Designing an antibody against the penicillinase repressor

The target is the penicillinase repressor from Eubacteriales: MNSYYGLSEIEYELMQLFWQSDKELFFAEIVRYCNEQKGHDWAQTTIHTYLSRLIQKNVLTSSRKGYKRSYKAKVSEDELSGIWANKFIETSYENSVTKFLVSFTKKTKLSKEEIDHLHQFLDEQLPNDDSSI

The starting antibody Fv, numbered sequentially along each chain, is: VH: EVQLVQSGGDLVQPGGSLRLSCAVSGFTISDFPMTWVRQAPGRGLEWVSLIVRNGQTNYADSVKGRFTISRDNSKNTLYLQMNSLRVEDTAVYYCARRMLVNSKESLVEYWGQGTLVTVSS VL: DIQMTQSPSALSASVGDRVTITCQASQDIDYALNWYQQKPGKAPKLLIYDTDNLQTGVPSRFSGGGSGTDFTFTISSLQPEDIATYYCHQGMQKPRTFGQGTKVELK

The predicted pose of the binder on its target:
């Protein structure tokens, strides 16, 4: 089904809160976001369950501040995208970027611009001393 | 600067109708949750209604089916349409801008000056 | 509905005194307890949100504490401009409810 880097749609929506926040958030603030800003009208226990799932998925972390618990994103959206892509290639293409690219290009023609960017990127990955140019 | 300026309070008979207005400036009304809170004479504060950013509305049970919260984004104005008014609806009515939690600049709550509604025969 | 009970309902204190007001929720509201100040003829003013966070521009003599069902509000040194009615308010679930208020007067 639809997956946002391995997150459900609701989980992705919650991560957008943390990625867009300029501070760590306490539970009561997350409840207000869900119910006053987004209009979900969810029970506290439901919201707590979603936060626990995000922590289990290693995308959210919490820390204790006195008797309160604060939450923040553990990884950026870009970092999560990379983690998900690596896991996808590992499990579906035997950890081979080449096998992924072969499969992808069977249905999708790369533009000249994209080919040029890939070429430049791959050249940059070569060590100068170990180059077999 | 943020301002909420209220109008529309009046003396009305039971069963009557009245529309309260809350004109806002210094922010775009659709960017924030907006609420109505009332205070009966000599009494404490009572939440009445909320409109969230996406336009969904909520009501206290005491007013559900009789009151309607709405906003006009082109006029930057919040409304409370009150129908089938009862004596127990007599109160000062306040509009307020609720906080947004994801930015320190948005963690400030603002209130209108209040407007009196009297329901009496 | 979550009932909010304040104590005391009224108090008298002198300038410079420490003032403490308590608020009890009928069920667990975690940290979602706010404190409002209201002067006669004026709208309520939010002083403290979520137990212990001061609103912008609020003097540091105001503070809050507690969690779960039991909360406190403290004015460390009462000033003449602090004469008002104070309300606690829970922001955890609908309907968001207020305490009955505590009137603070000068001795």
């Amino acid at each position: 089904m639809n997956s946002y880097y391995g997150l459900s749609e609701i989980e992705y929506e919650l991560m957008q809160l943390f990625w867009q926040s300029d501070k760590e958030l306490f539970f009561a603030e997350i409840v207000r976001y869900c119910n006053e800003q987004k209009g979900h009208d969810w029970a506290q226990t439901t919201i707590h369950t979603y936060l626990s799932r995000l922590i289990q998925k290693n995308v959210l972390t919490s820390s204790r501040k006195g008797y309160k618990r604060s939450y923040k994103a553990k990884v950026s959206e870009d970092e999560l995208s990379g983690i998900w892509a690596n896991k996808f290639i590992e499990t579906s293409y035997e950890n081979s970027v080449t096998k992924f690219l072969v499969s992808f290009t069977k249905k999708t023609k790369l533009s000249k611009e994209e080919i040029d960017h890939l070429h430049q990127f791959l050249d940059e990955q070569l060590p100068n001393d170990d180059s077999s140019i | 600067e943020v301002q909420l300026v209220q109008s529309g309070g009046d003396l009305v008979q039971p069963g009557g109708s009245l529309r309260l207005s809350c004109a806002v400036s210094g922010f775009t009304i659709s960017d924030f949750p907006m609420t109505w809170v009332r205070q009966a004479p000599g009494r404490g504060l009572e939440w009445v209604s909320l409109i969230v950013r996406n336009g969904q509305t909520n009501y206290a049970d005491s007013v559900k089916g009789r009151f309607t919260i709405s906003r006009d984004n082109s006029k930057n104005t919040l409304y409370l349409q009150m129908n089938s008014l009862r004596v127990e609806d007599t109160a000062v009515y306040y509009c307020a801008r609720r906080m947004l939690v994801n930015s320190k600049e948005s963690l400030v709550e603002y209130w209108g000056q209040g407007t009196l509604v009297t329901v009496s025969s | 509905d979550i009932q909010m009970t304040q104590s005391p309902s009224a108090l008298s204190a002198s300038v410079g005194d420490r003032v403490t007001i308590t608020c009890q929720a009928s069920q667990d509201i975690d940290y979602a307890l706010n404190w409002y100040q209201q002067k006669p003829g004026k709208a309520p003013k939010l002083l403290i949100y979520d137990t212990d966070n001061l609103q912008t521009g609020v003097p540091s003599r105001f503070s809050g504490g507690g969690s779960g069902t039991d909360f406190t509000f403290t004015i460390s040194s009462l000033q003449p401009e602090d004469i008002a009615t104070y309300y606690c308010h829970q922001g955890m679930q609908k309907p968001r409810t207020f305490g009955q208020g505590t009137k603070v007067e000068l001795k």

All structures here are computer models, and every binding outcome is predicted from them rather than measured.

What happens with VH N54→Y / VH M99→G, in CDR-H2 and CDR-H3? The pair is predicted to improve binding and becomes the incumbent, the design that the next round builds on. VH N54 hydrogen bonds to the backbone of target K38, whereas the tyrosine lies against that residue. VH M99 only grazes target R32 and Q37, and glycine keeps just a faint touch on Q37. Added surface or a freer loop could help, but this round cannot separate the two.

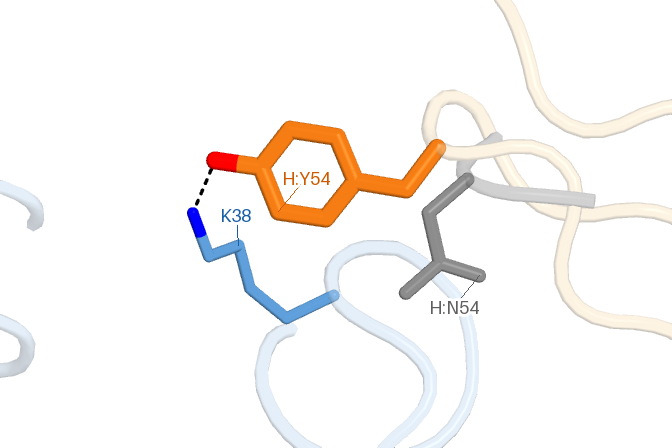
VH N54→Y beside target K38, with the old side chain in gray, the new one in orange and the target in blue. Here and below, any dashes link polar atoms that lie close in one sampled model; the discussion ignores those that don't recur across predictions.

How does a larger side chain fare in CDR-H3, with VH V101→Y? The predicted loss is large, and the incumbent stays. The valine nestles against target E29 and Y33 while its backbone hydrogen bonds to target K23 and Q37. With tyrosine, the model finds no reliable binding arrangement, perhaps because the ring cannot fit there.

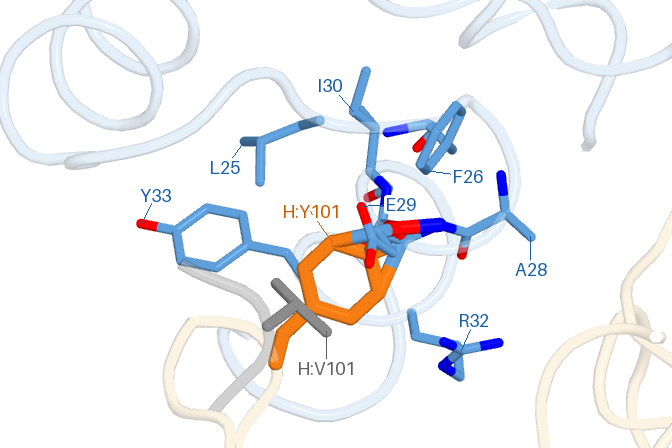
VH V101→Y with target residues including E29, R32 and Y33.

What about VL K94→F in CDR-L3? This swap is predicted to be beneficial and is carried forward. The lysine hydrogen bonds to the backbone of target N35, while phenylalanine rests against target E36. VH P33 and VH R98 also pick up close contact with E36. A rigid ring may cover this part of the helix better than a flexible, charged chain does.

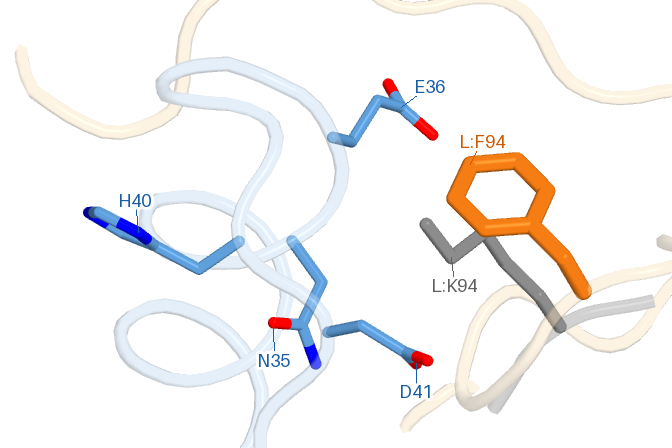
VL K94→F with target N35, E36, H40 and D41.

What if a side chain is removed altogether, with VH V101→G? Binding is predicted to be severely impaired, so valine remains. In the incumbent it touches target E29, R32 and Y33, and the glycine variant cannot be placed with confidence. Since both enlarging and removing it go badly, the site probably needs a compact group that fills the space and steadies the loop.

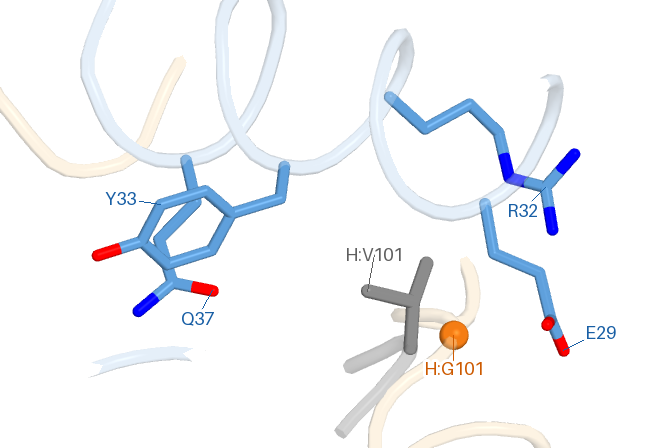
VH V101→G with target E29, R32, Y33 and Q37.

Does it matter if VH Y54→N restores the starting residue? The reversal is predicted to be neutral, and the incumbent keeps tyrosine. The ring's contacts with target Q37 and K38 give way to the original hydrogen bond with the K38 backbone. Either seems to serve, which suggests that VH M99→G supplied more of the first round's gain, though the background now differs.

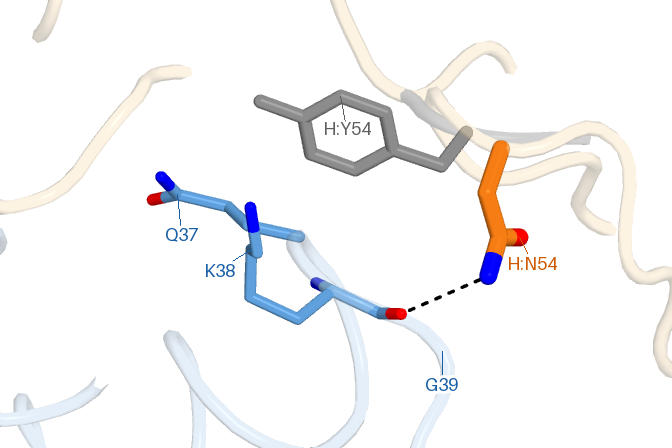
VH Y54→N with target Q37, K38 and G39.

What comes of VH G99→I / VL A32→W, which adds bulk to CDR-H3 and CDR-L1? The result is a large predicted loss, and both swaps are dropped. In the incumbent, the VH G99 backbone hydrogen bonds to target R32, and VL A32 just brushes target A28. The variant yields no trustworthy complex. Crowding is a plausible cause, but either swap could be responsible.

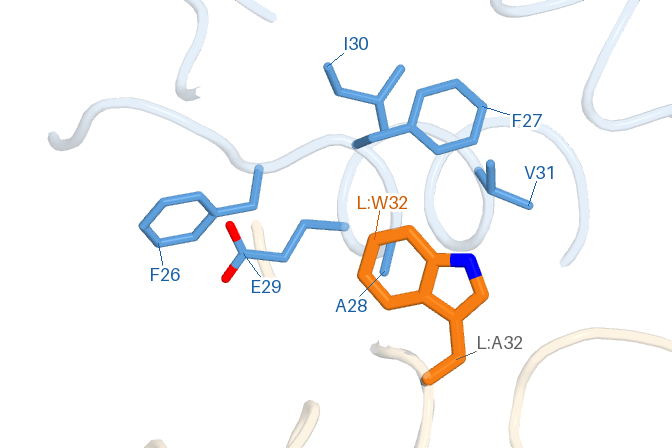
VL A32→W, with the variant laid onto the earlier design's pose, near target F27, A28, E29 and V31.

How does VH L107→Y, later in CDR-H3, compare? Predicted binding is essentially unchanged, and leucine stays. It only skims target K23 and R32, while tyrosine hydrogen bonds to target E29 and R32. Meanwhile VH G99, V101 and N102 lose backbone hydrogen bonds to target R32, K23 and D22, respectively. The new bonds may simply offset the old.

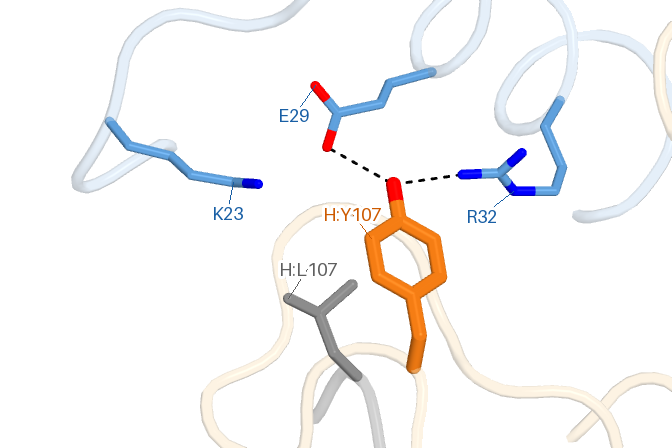
VH L107→Y with target K23, E29 and R32.

What does removing a CDR-H2 charge do, with VH R53→V? The swap is predicted to be neutral and is not adopted. Arginine and valine both lean on target Q37, so the charge appears dispensable. VL F94 also loses its contact with target E36 at no apparent net cost, a hint that this contact alone does not explain the phenylalanine's benefit.

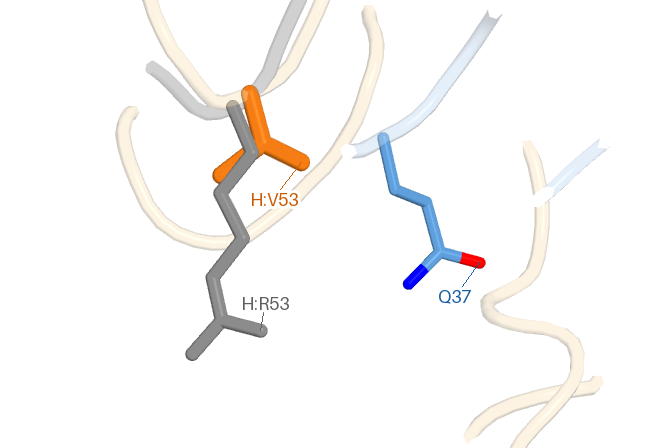
VH R53→V beside target Q37.

What follows from VH K104→H / VL F94→Y, one swap in each CDR3? Together they are predicted to impair binding, so the incumbent stands. VH K104 lies against target K23 and makes a backbone hydrogen bond to target D22, but histidine holds no lasting contact. VL Y94 hydrogen bonds to target E36, where phenylalanine simply rests against it. The loosened heavy loop or the added hydroxyl, which must shed water to bind, could account for the loss.

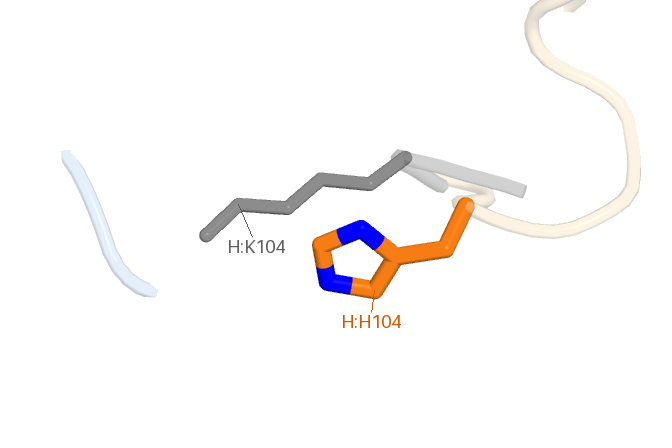
VH K104→H, with the old binder laid onto the new pose and no target residue near enough to draw.

And VH L100→I / VL Y31→E, in CDR-H3 and CDR-L1? There is no clear predicted gain or loss, and neither is kept. Isoleucine meets target Q37 just as leucine does. VL Y31 lies along target Y67 and K68, while glutamate touches only K68 and forms no salt bridge despite its opposite charge. VL D28 and D30 newly reach target Q44 and F27, but CDR-H3 gives up backbone hydrogen bonds.

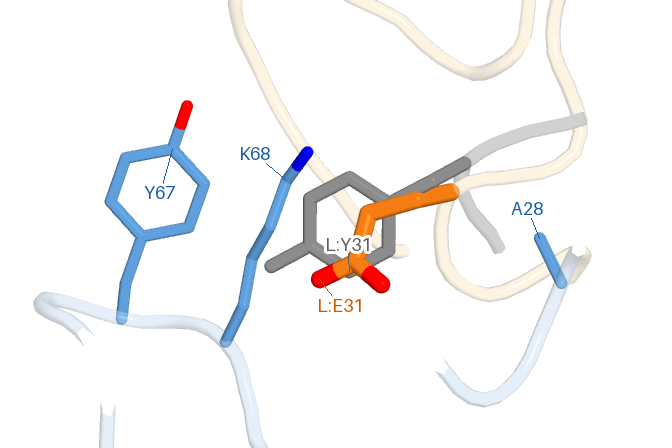
VL Y31→E with target A28, Y67 and K68.

What do tryptophans in CDR-L3 bring, with VL G91→W / VL R96→W? The pair is predicted to be neutral, leaving the incumbent in place. VL G91 hardly reaches target R32, whereas tryptophan covers both R32 and A28. At VL 96, a salt bridge to target E36 becomes a ring contact. That bridge may be replaceable, although the other tryptophan could be compensating for its loss.

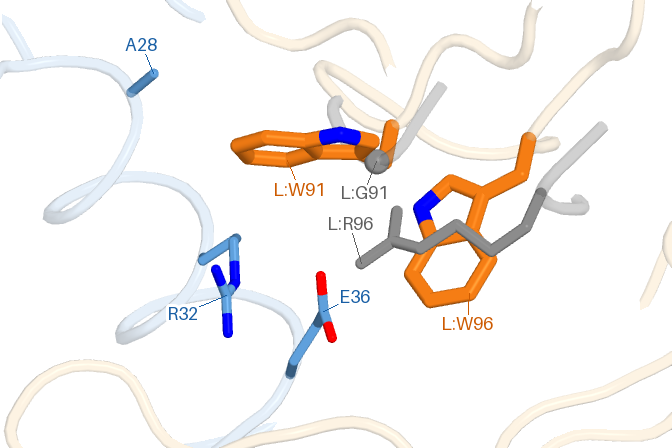
VL G91→W / VL R96→W with target A28, R32 and E36.

How about VL Y49→N / VL D52→Y, in the framework and CDR-L2? Predicted binding again stays about level, and the swaps are set aside. VL Y49 has only a glancing contact with target E29, while asparagine hydrogen bonds to target R32. VL D52 trades its salt bridge with target K68 for a tyrosine lying against the lysine. The changes may cancel, or each may matter little.

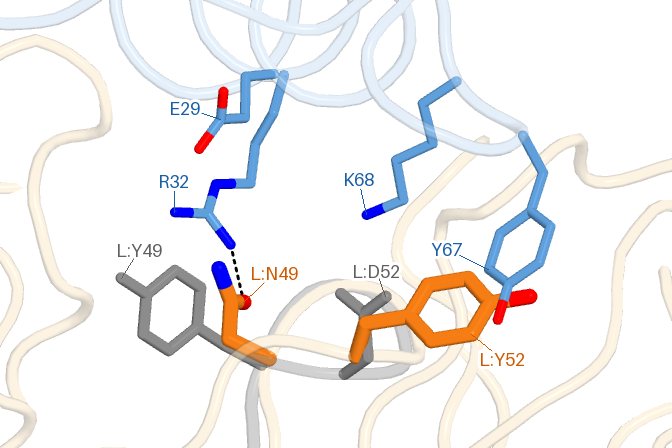
VL D52→Y / VL Y49→N with target E29, R32, Y67 and K68.

What is the effect of VL Y31→D / VL R96→Y? It is a predicted gain, and this design becomes the incumbent. VL D31 gives up the tyrosine's contact with target Y67, but settles against target A28, hydrogen bonds to its backbone and forms a salt bridge with target K68. The shorter acid seems better placed than glutamate was. VL Y96 replaces the salt bridge to target E36 with a hydrogen bond and ring contact. Both changes make chemical sense, and neither can claim the gain alone.

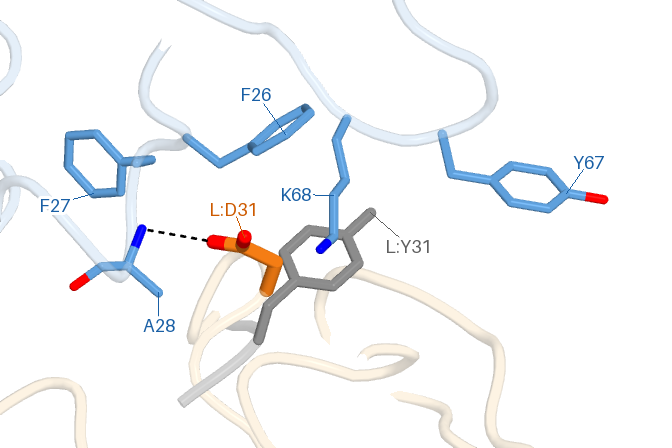
VL Y31→D with target residues including A28, Y67 and K68.

What happens with VL D28→N / VL F94→P, in CDR-L1 and CDR-L3? The pair is predicted to be strongly deleterious and is discarded. VL 28 keeps its backbone hydrogen bond to target Q44. VL F94 now sits against target N35, but proline merely brushes target D41, and VL Y96 loses its hold on target E36. This points to proline reshaping CDR-L3, though the lost charge at VL 28 may contribute.

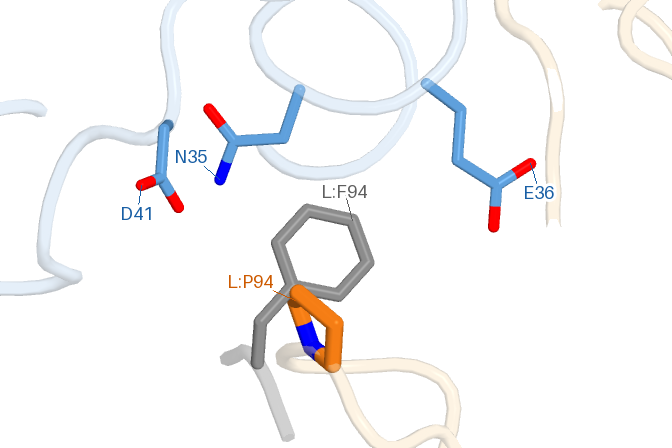
VL F94→P with target N35, E36 and D41.

Where does VH N102→L / VL D31→Y lead? It is predicted to impair binding, so the incumbent is retained. VH N102 hydrogen bonds to the backbone of target Q20 and touches S21, while leucine makes nonpolar contact with target L17, Q20 and S21. The restored VL Y31 hydrogen bonds to the backbones of target Y67 and K68, but lacks the aspartate's salt bridge and A28 contacts. The result fits a useful role for VL D31, without excluding a cost from the leucine.

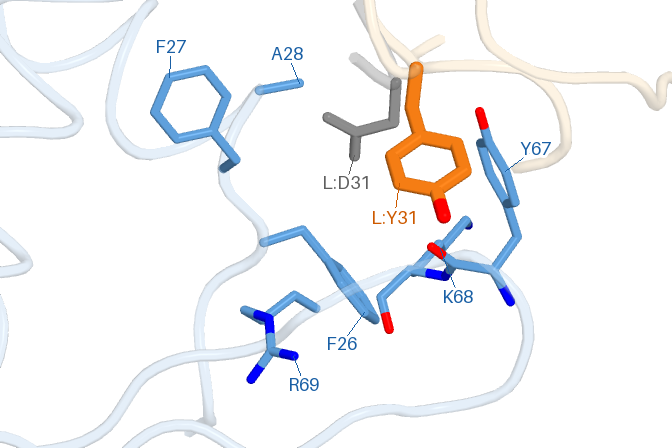
VL D31→Y with target residues including A28, Y67 and K68.

What about VH R98→I / VL F94→L, which changes both CDR3 loops? The predicted loss is large, and neither swap is kept. VH R98 forms a salt bridge with target E36, despite sitting near the positive target R32, and isoleucine can only touch E36. Leucine at VL 94 loses the contact with target N35 and finds no stable substitute. VL D31 also slips off target A28. Losing the charge pair, the ring or both could unsettle the interface.

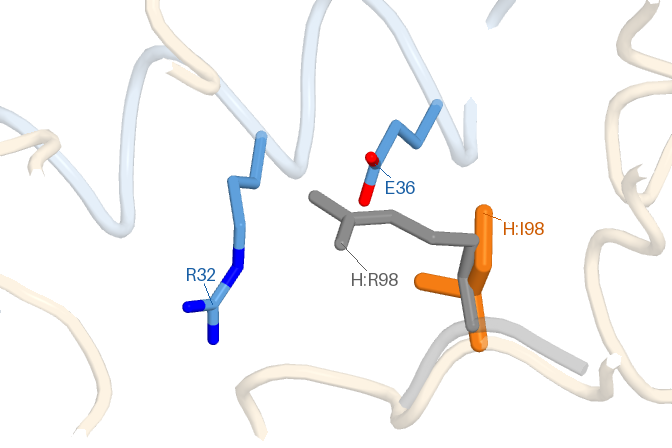
VH R98→I with target R32 and E36.

The best design overall comes from round 13 and carries VH N54→Y / VH M99→G / VL Y31→D / VL K94→F / VL R96→Y. It is predicted to bind far better than the start, with moderate confidence in the modelled interface.

Its sequence is: VH: EVQLVQSGGDLVQPGGSLRLSCAVSGFTISDFPMTWVRQAPGRGLEWVSLIVRYGQTNYADSVKGRFTISRDNSKNTLYLQMNSLRVEDTAVYYCARRGLVNSKESLVEYWGQGTLVTVSS VL: DIQMTQSPSALSASVGDRVTITCQASQDIDDALNWYQQKPGKAPKLLIYDTDNLQTGVPSRFSGGGSGTDFTFTISSLQPEDIATYYCHQGMQFPYTFGQGTKVELK

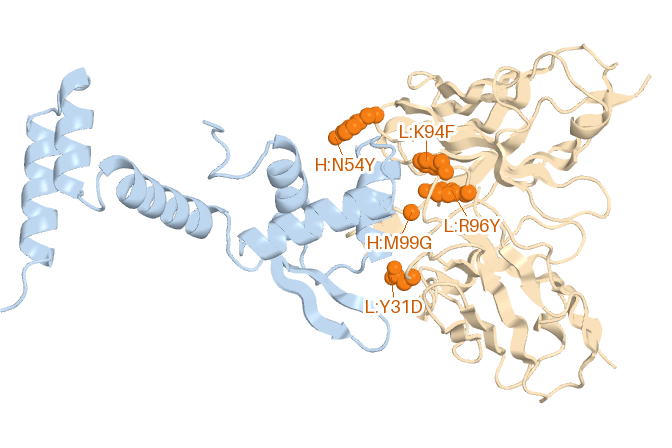
The whole final complex, with the target in pale blue, the binder in pale orange and side chains that differ from the start as orange spheres.

What, then, does this target want? The predictions favor a binder that grips the helix running from target F27 to K38. Target E36 is the hub, met by positive VH R98 and hydrogen-bonding VL Y96, and surrounded by nonpolar VH P33, L50 and V52. Compact VH V101 against target E29, R32 and Y33, and phenylalanine at VL 94 beside target N35, have the most direct support from single swaps. The favored design also answers target R32 and K68 with acids, VL D50, D31 and D52, and keeps small residues at VH 99 and VL 32, though the evidence here comes from paired swaps or contacts alone.

The predictions tolerate alternatives at VH 53, 54 and 107. They argue against tyrosine or glycine at VH 101 and against adding bulk at VH 99 and VL 32 together. They also urge caution over replacing VL F94 or VH R98, since every paired swap that does so brings a predicted loss.